# Designing a minibinder against a Nocardioides histidine phosphatase family protein

The target was a histidine phosphatase family protein from Nocardioides.

Target sequence: MTRVSSRRLVVVRHARAQQAAESDVQRPLHPEGTADARALGAWLASQRIEPGVAYVSRAVRTRQTWDALAAGAGWELAPHVDGALYDTDEAGVLELVHVTPAEVDTVVVVGHNPTVSMLVAGLDDGTGAASGAVERGSFPTATAAVLELDGAWSDFVATGARLEGFHVARS

The starting design, a 67-residue minibinder: MITLRELIEEFRRYGRVAYAAFYAIKLYKREPSAETRAFLREILRHLPDNDEYADTRRYIERLLRQR

Computed backbone of the complex, before any changes:
């Protein structure tokens, strides 16, 4: 009997950032945002989520969100910081997901709205425990969506995954 | 899916800018039109200039530069 490969895509919107900075890409997290992201990491660990790859936008706020997530979850994974994620749409995020090595069973993406909300809403097949959570476009800061399917990373296509978790972290 | 007319009416009545942006983007990407472009411009005028909407503003501006 061939084991079916289970894949888990975790999509995270960065935590609350400060308004003022030298440039938009340099805006750091608000201290409350850092605490929220750490709490989100703890929640992900409680769901037994451990990523083999992380794709993180080059913005300071997304990198700081990843650092806080990893600290809260107890992960030691170095993220792949991607320059294109700062300005990409949901199709661009999927291109990264689709080229993930086959031996990786869990991916975390840390990105920006509306890209992350459009991505999750587009992948949701309507059958998971958290189905429809983004139908109204709600994807708050420090939120993780957990999408699952049995198959290859290339099977993450429109309406192709179960939205099994949707968690808004506030510390 | 909500129609463009229904979405515009709801936005003008209730002012839910995040909800309007989300569905206007979906409608535009599915089938671009002059009417949907005009509504995206209206949404930009009503987006607060803060951390919550900075990325949404950048996204919509990028869409409007595309053909």
């Amino acid at each position: 009997m061939t084991r079916v490969s289970s894949r888990r895509l975790v999509v995270v919107r960065h935590a609350r950032a400060q308004q003022a900075a030298e440039s938009d890409v340099q805006r750091p997290l608000h201290p409350e945002g850092t605490a929220d992201a750490r709490a989100l990491g703890a929640w992900l660990a409680s769901q037994r989520i451990e990523p083999g790859v992380a794709y993180v936008s080059r913005a300071v706020r997304t990198r700081q969100t990843w650092d806080a997530l990893a600290a809260g979850a107890g992960w030691e994974l170095a993220p792949h910081v991607d320059g294109a994620l700062y300005d990409t749409d949901e199709a661009g995020v999927l291109e990264l997901v689709h080229v993930t090595p086959a031996e990786v069973d869990t991916v975390v993406v840390v990105g920006h709205n509306p890209t992350v909300s459009m991505l999750v809403a587009g992948l949701d097949d309507g059958t998971g425990a958290a189905s429809g959570a983004v139908e109204r476009g709600s994807f708050p800061t420090a939120t993780a969506a957990v999408l699952e399917l049995d198959g290859a990373w290339s099977d993450f296509v429109a309406t192709g995954a179960r939205l099994e978790g949707f968690h808004v972290a506030r510390s | 899916m909500i129609t463009l007319r229904e979405l515009i009416e709801e936005f003008r009545r209730y002012g839910r800018v995040a909800y309007a942006a989300f569905y206007a983007i979906k409608l535009y990407k599915r089938e671009p039109s002059a009417e949907t472009r005009a509504f995206l411009r209206e949404i930009l005028r009503h987006l607060p200039d803060n951390d919550e909407y900075a990325d949404t503003r950048r996204y919509i501006e990028r869409l409007l530069r595309q053909r």

The site on the target included a polar, largely basic cluster (Arg13, His14, Arg27, Arg61, His112), an acidic stretch (Asp87, Asp89, Glu90) and a nonpolar patch (Pro114, Met118, Ala121). The binder faced it with helices 2 and 4. Every structure and every effect on binding described here came from a model that predicts complexes and assesses their interfaces; none was measured.

1. For N50D with R62E, predicted binding was lower than for the starting design. Binder Arg62, on helix 4, had rested against target Asp87 and hydrogen-bonded to its backbone, whereas glutamate found no lasting partner. Loop position 50 only grazed target Gln19 either way. Bringing a negative charge to the acidic stretch was the likelier problem, though the substitutions were not separated.

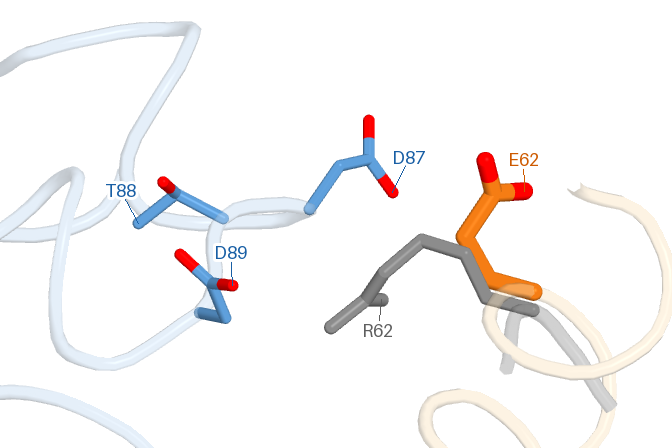
R62E near target Asp87, Thr88 and Asp89, with the old side chain gray, the new one orange and target residues blue. Throughout, dashed lines are the polar contacts of just the one model drawn; the text follows the consensus of the predictions, so the two can differ.

2. The D55Q, R58N form was predicted to grip the target far less tightly. On binder helix 4, Asp55 had hydrogen-bonded to target His14 and His112 and formed a salt bridge with Arg61, while binder Arg58 had paired with target Asp87 and leaned on Tyr86. The variant could not be placed reliably on the target. Losing two complementary charges was a plausible cause, and the starting design remained the running best.

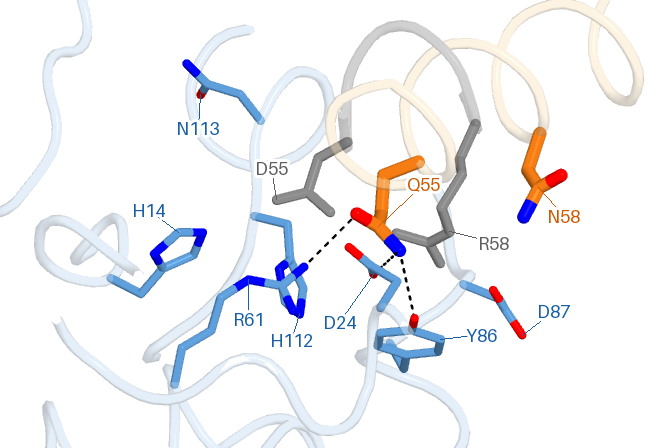
D55Q and R58N among target His14, Arg61, Tyr86, Asp87 and His112.

3. Here K29R was examined, and it enhanced modelled binding. Binder Lys29, on helix 2, had formed salt bridges with target Asp89 and Glu90. Arginine kept both and also lay against Asp89, perhaps because its broad guanidinium group offered more surface. Elsewhere, binder Asp49 replaced Asp51 as the backbone hydrogen-bond partner of target Gln19, and binder Tyr23 lost its bond to target Glu135. K29R was carried forward.

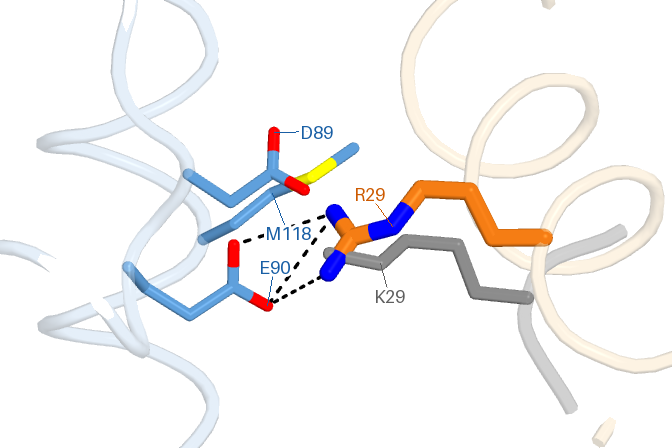
K29R beside target Asp89, Glu90 and Met118.

4. Following Y28F and S33I, computed affinity increased relative to the running best. Neither binder position 28, on helix 2, nor 33, in a loop, touched the target consistently before or after, so the contacts did not explain the gain. Both substitutions joined the running best, their separate contributions unknown.

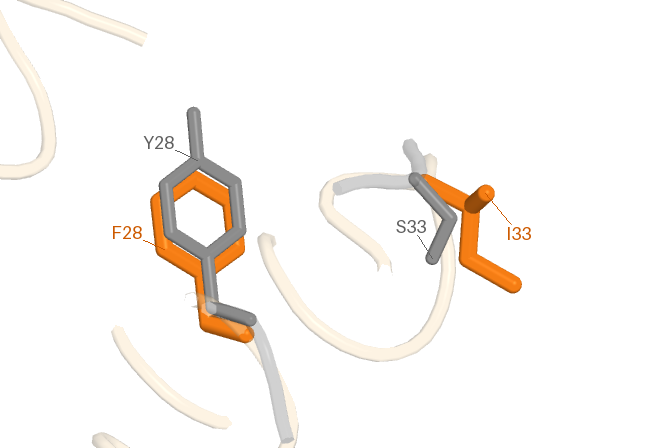
Y28F and S33I, with no target residue near enough to be drawn.

5. The K26S variant, set against the running best, was a far weaker binder in the prediction. Lys26, on binder helix 2, had lain against target Met118, which serine scarcely reached. Lysine's long hydrocarbon stem can serve as a nonpolar surface, and that was probably its role here. A new contact between binder Phe22 and target Ala121 did not compensate.

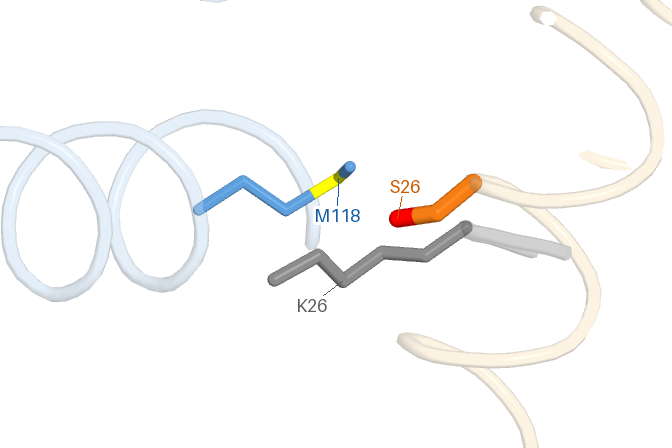
K26S next to target Met118.

6. For Y23F with Q66S, the predicted call was no real difference. In the running best, Tyr23 on helix 2 again hydrogen-bonded to the backbone of target Glu135. Phenylalanine, lacking the hydroxyl, lost that contact, while binder position 66 on helix 4 had no stable partner in either form. The bond appeared dispensable, but neither substitution was kept.

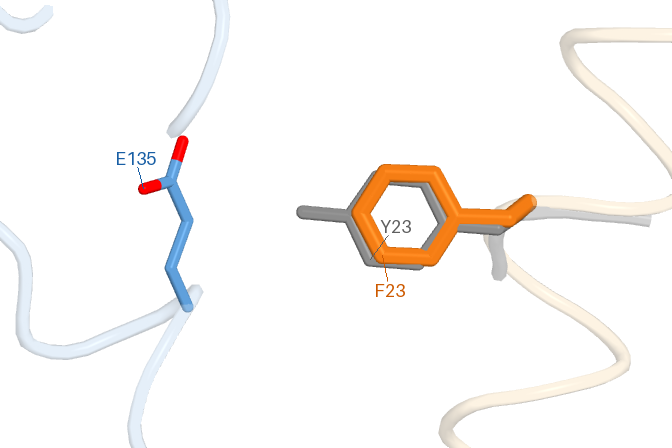
Y23F next to target Glu135.

7. For H46E with Y59F, computed binding was much lower. Binder Tyr59, on helix 4, had hydrogen-bonded to target Asp89 and touched Pro114. Phenylalanine lay against Asp89, Pro114 and Met118 without that bond, and binder Lys26 lost its hold on Met118. The missing hydroxyl was a reasonable suspect, although H46E, on helix 3 and without lasting target contact, could have contributed.

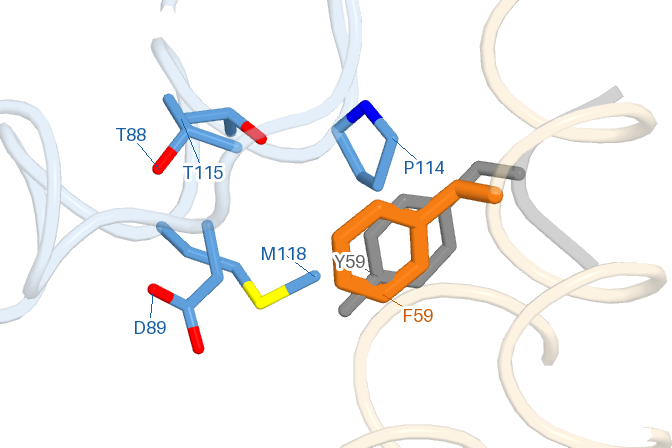
Y59F among target Asp89, Pro114 and Met118.

8. The E52S form was expected to grip the target less tightly. Binder Glu52, on helix 4, had held target Arg13 through both a backbone hydrogen bond and a salt bridge. Serine preserved only the backbone bond, which suggested that the charge pair itself mattered.

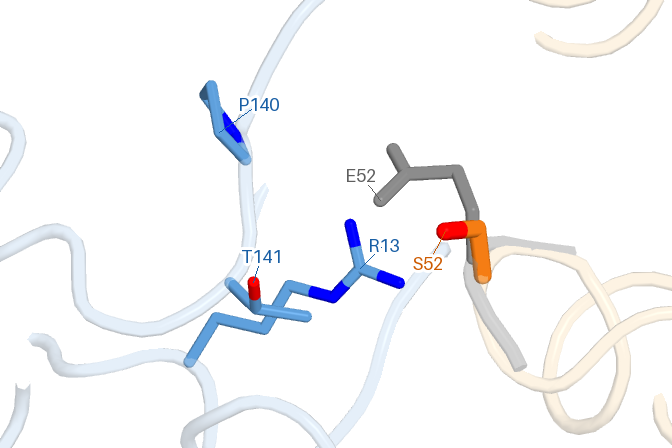
E52S near target Arg13, Pro140 and Thr141.

9. This round examined A54D with Y59R, and predicted binding was greatly diminished. On binder helix 4, Asp54 gained a salt bridge with target Arg27, while Arg59 traded tyrosine's contacts for hydrogen bonds to target Thr115 and the backbone of Asp87 and Thr88. The binder shifted: its Phe22 left target Ser117 and Gly137 for Glu90 and Pro114, and its Ile25 came off target Met118. The new polar bonds apparently could not make up for the disturbed fit.

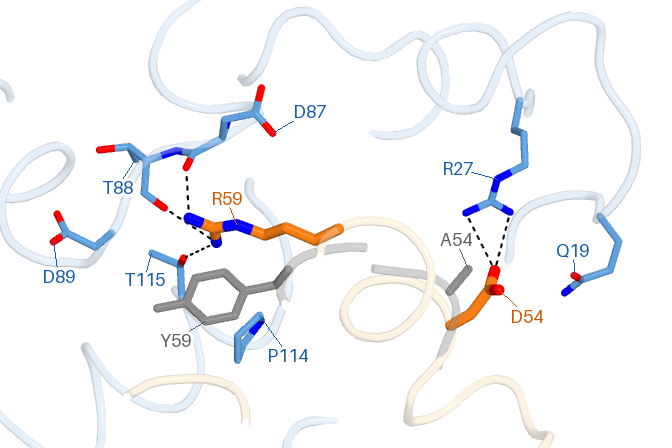
Y59R and A54D with target Arg27, Asp87, Thr88, Asp89 and Thr115.

10. Following A54S, modelled affinity was roughly maintained. Binder Ala54 had only brushed target Arg27, and serine added a hydrogen bond to it. Such a bond may merely replace one to water, which could explain the lack of benefit. The running best kept alanine.

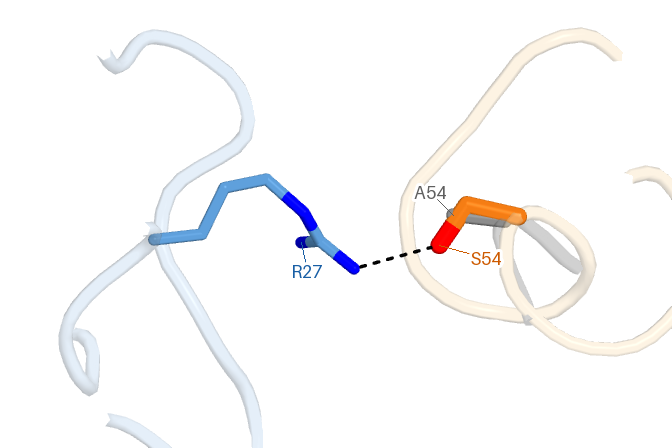
A54S beside target Arg27.

11. The D55H variant was predicted to be a much weaker binder than the running best. There, binder Asp55 had bridged target Arg27 and Arg61 and hydrogen-bonded to His14 and His112. Histidine bonded to target Arg61 and the Tyr86 backbone but gave up both salt bridges and both bonds to the histidines. Binder Asp51 also lost its bond to target Ala17. This single substitution suggested that the basic cluster called for a compact carboxylate.

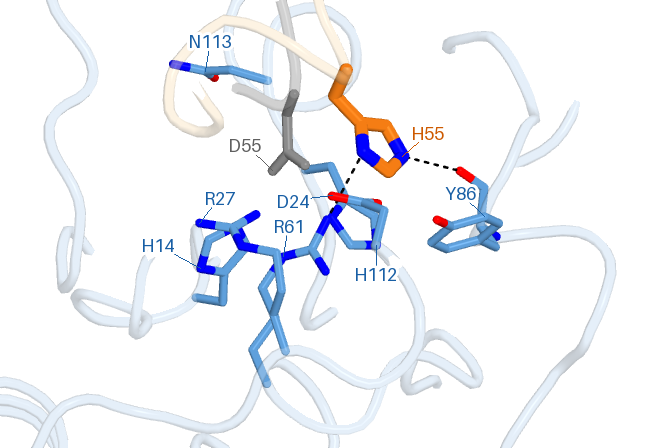
D55H among target His14, Arg27, Arg61, Tyr86 and His112.

12. For A54M, the computed verdict was little difference. Methionine reached further than alanine and settled against target Gln19 and Arg27, while binder Lys26 lost contact with target Met118. Gain and loss may have cancelled, and the substitution was not retained.

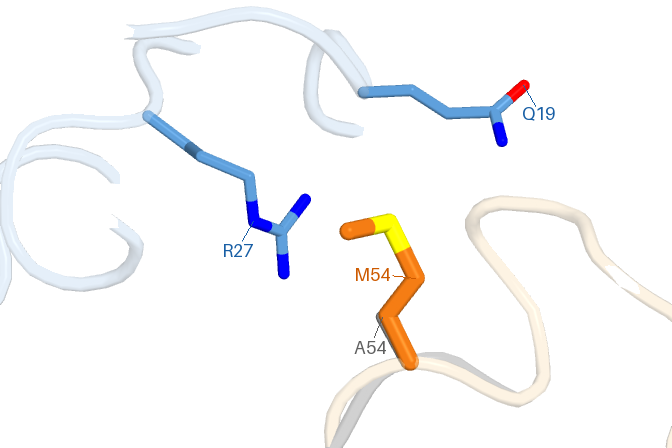
A54M beside target Gln19 and Arg27.

13. For R29P with D55W, predicted binding was far lower. The substitutions removed the binder charges that had paired with target Glu90 and with target Arg27 and Arg61, and no dependable arrangement of the complex emerged. Proline may have strained helix 2, and tryptophan may have been too bulky for the basic cluster, but their effects could not be separated.

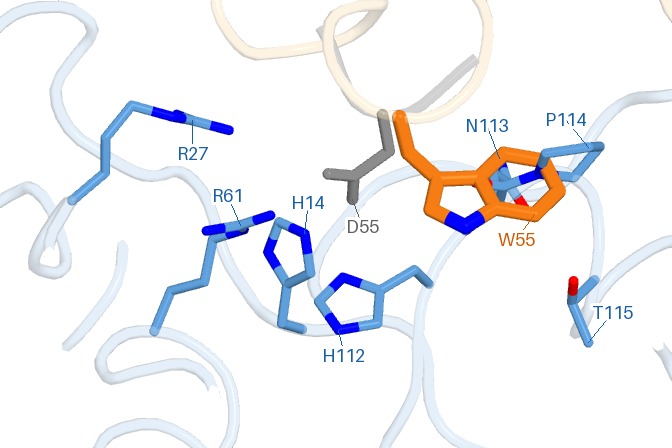
D55W, laid onto the earlier design's pose, near target His14, Arg27, Arg61 and His112.

14. The F22Y form gripped the target about as tightly in the model. Binder Phe22, on helix 2, had sat against target Ser117, Met118 and Gly137, and tyrosine kept the latter two. The shared aromatic ring seemed sufficient, and the running best kept phenylalanine.

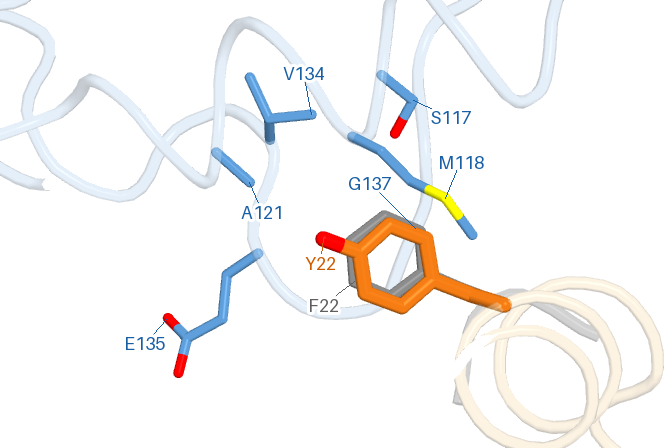
F22Y among target Ser117, Met118 and Gly137.

15. Here F22Y was examined together with R29Y, and the pair diminished predicted binding. Binder Tyr22 made the same contacts as in round 14, but Tyr29 lost arginine's salt bridge with target Glu90 and only skimmed Asp89. Since F22Y alone had been neutral, the missing positive charge at position 29 was the likely cause.

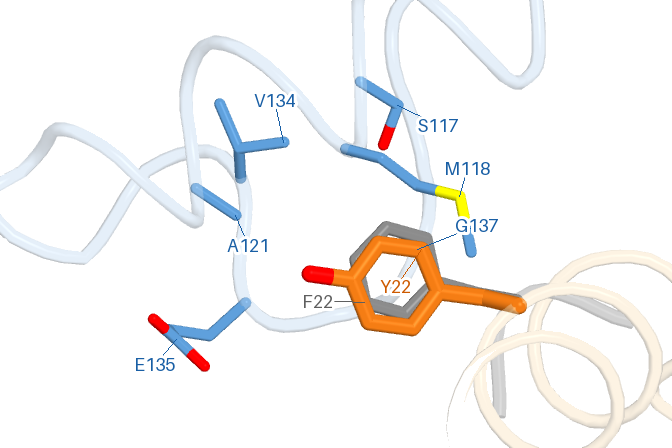
F22Y near target Ser117, Met118, Ala121 and Gly137.

16. Following T56L, computed affinity stayed about level with the running best. Binder Thr56, on helix 4, had lightly touched target Asn113 and Pro114, and leucine made fuller contact with Pro114. The extra nonpolar contact brought no evident advantage, and T56L was not kept.

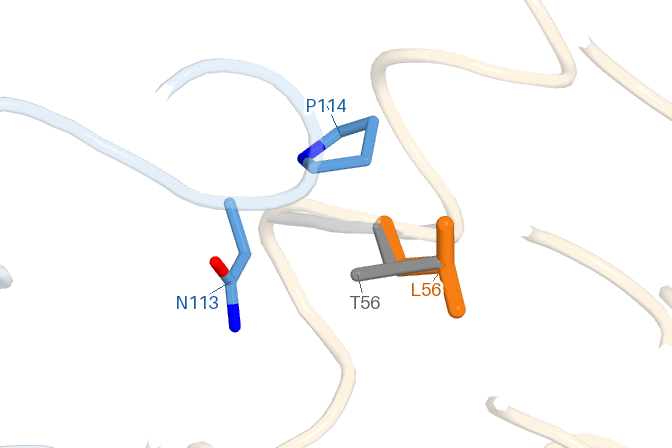
T56L beside target Asn113 and Pro114.

The best design overall came from round 4 and carried K29R, Y28F and S33I. It was predicted to bind better than the start, with a confidently modelled interface.

Final sequence: MITLRELIEEFRRYGRVAYAAFYAIKLFRREPIAETRAFLREILRHLPDNDEYADTRRYIERLLRQR

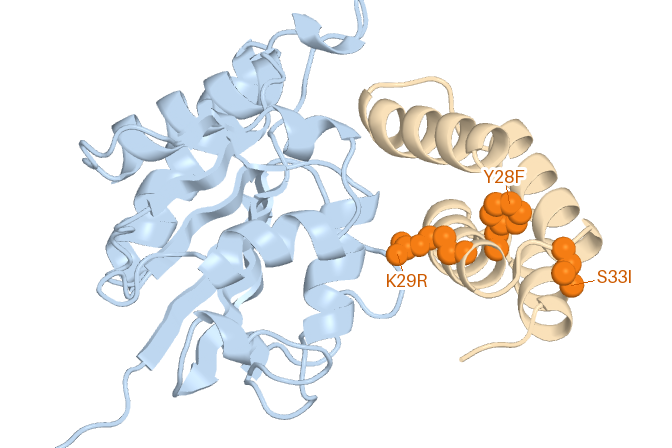
The whole final complex, with the target pale blue, the binder pale orange and the side chains that differ from the start as orange spheres.

The predictions favored a binder whose helix 4 matched the target's charges: Asp55 in the basic cluster, Glu52 against target Arg13 and, on evidence from paired substitutions only, Arg58 and Arg62 near target Asp87 and a Tyr59 hydroxyl toward target Asp89. On helix 2 they favored an aromatic ring at 22 and the long Lys26 side chain over target Met118, with arginine at 29 facing the acidic stretch. Binder Phe28 and Ile33 helped as a pair, for unexplained reasons, while extra contacts from binder positions 54 and 56 gained nothing evident. The predictions argued against removing or reversing the matched charges, shortening Lys26 to serine and, less certainly, replacing Tyr59.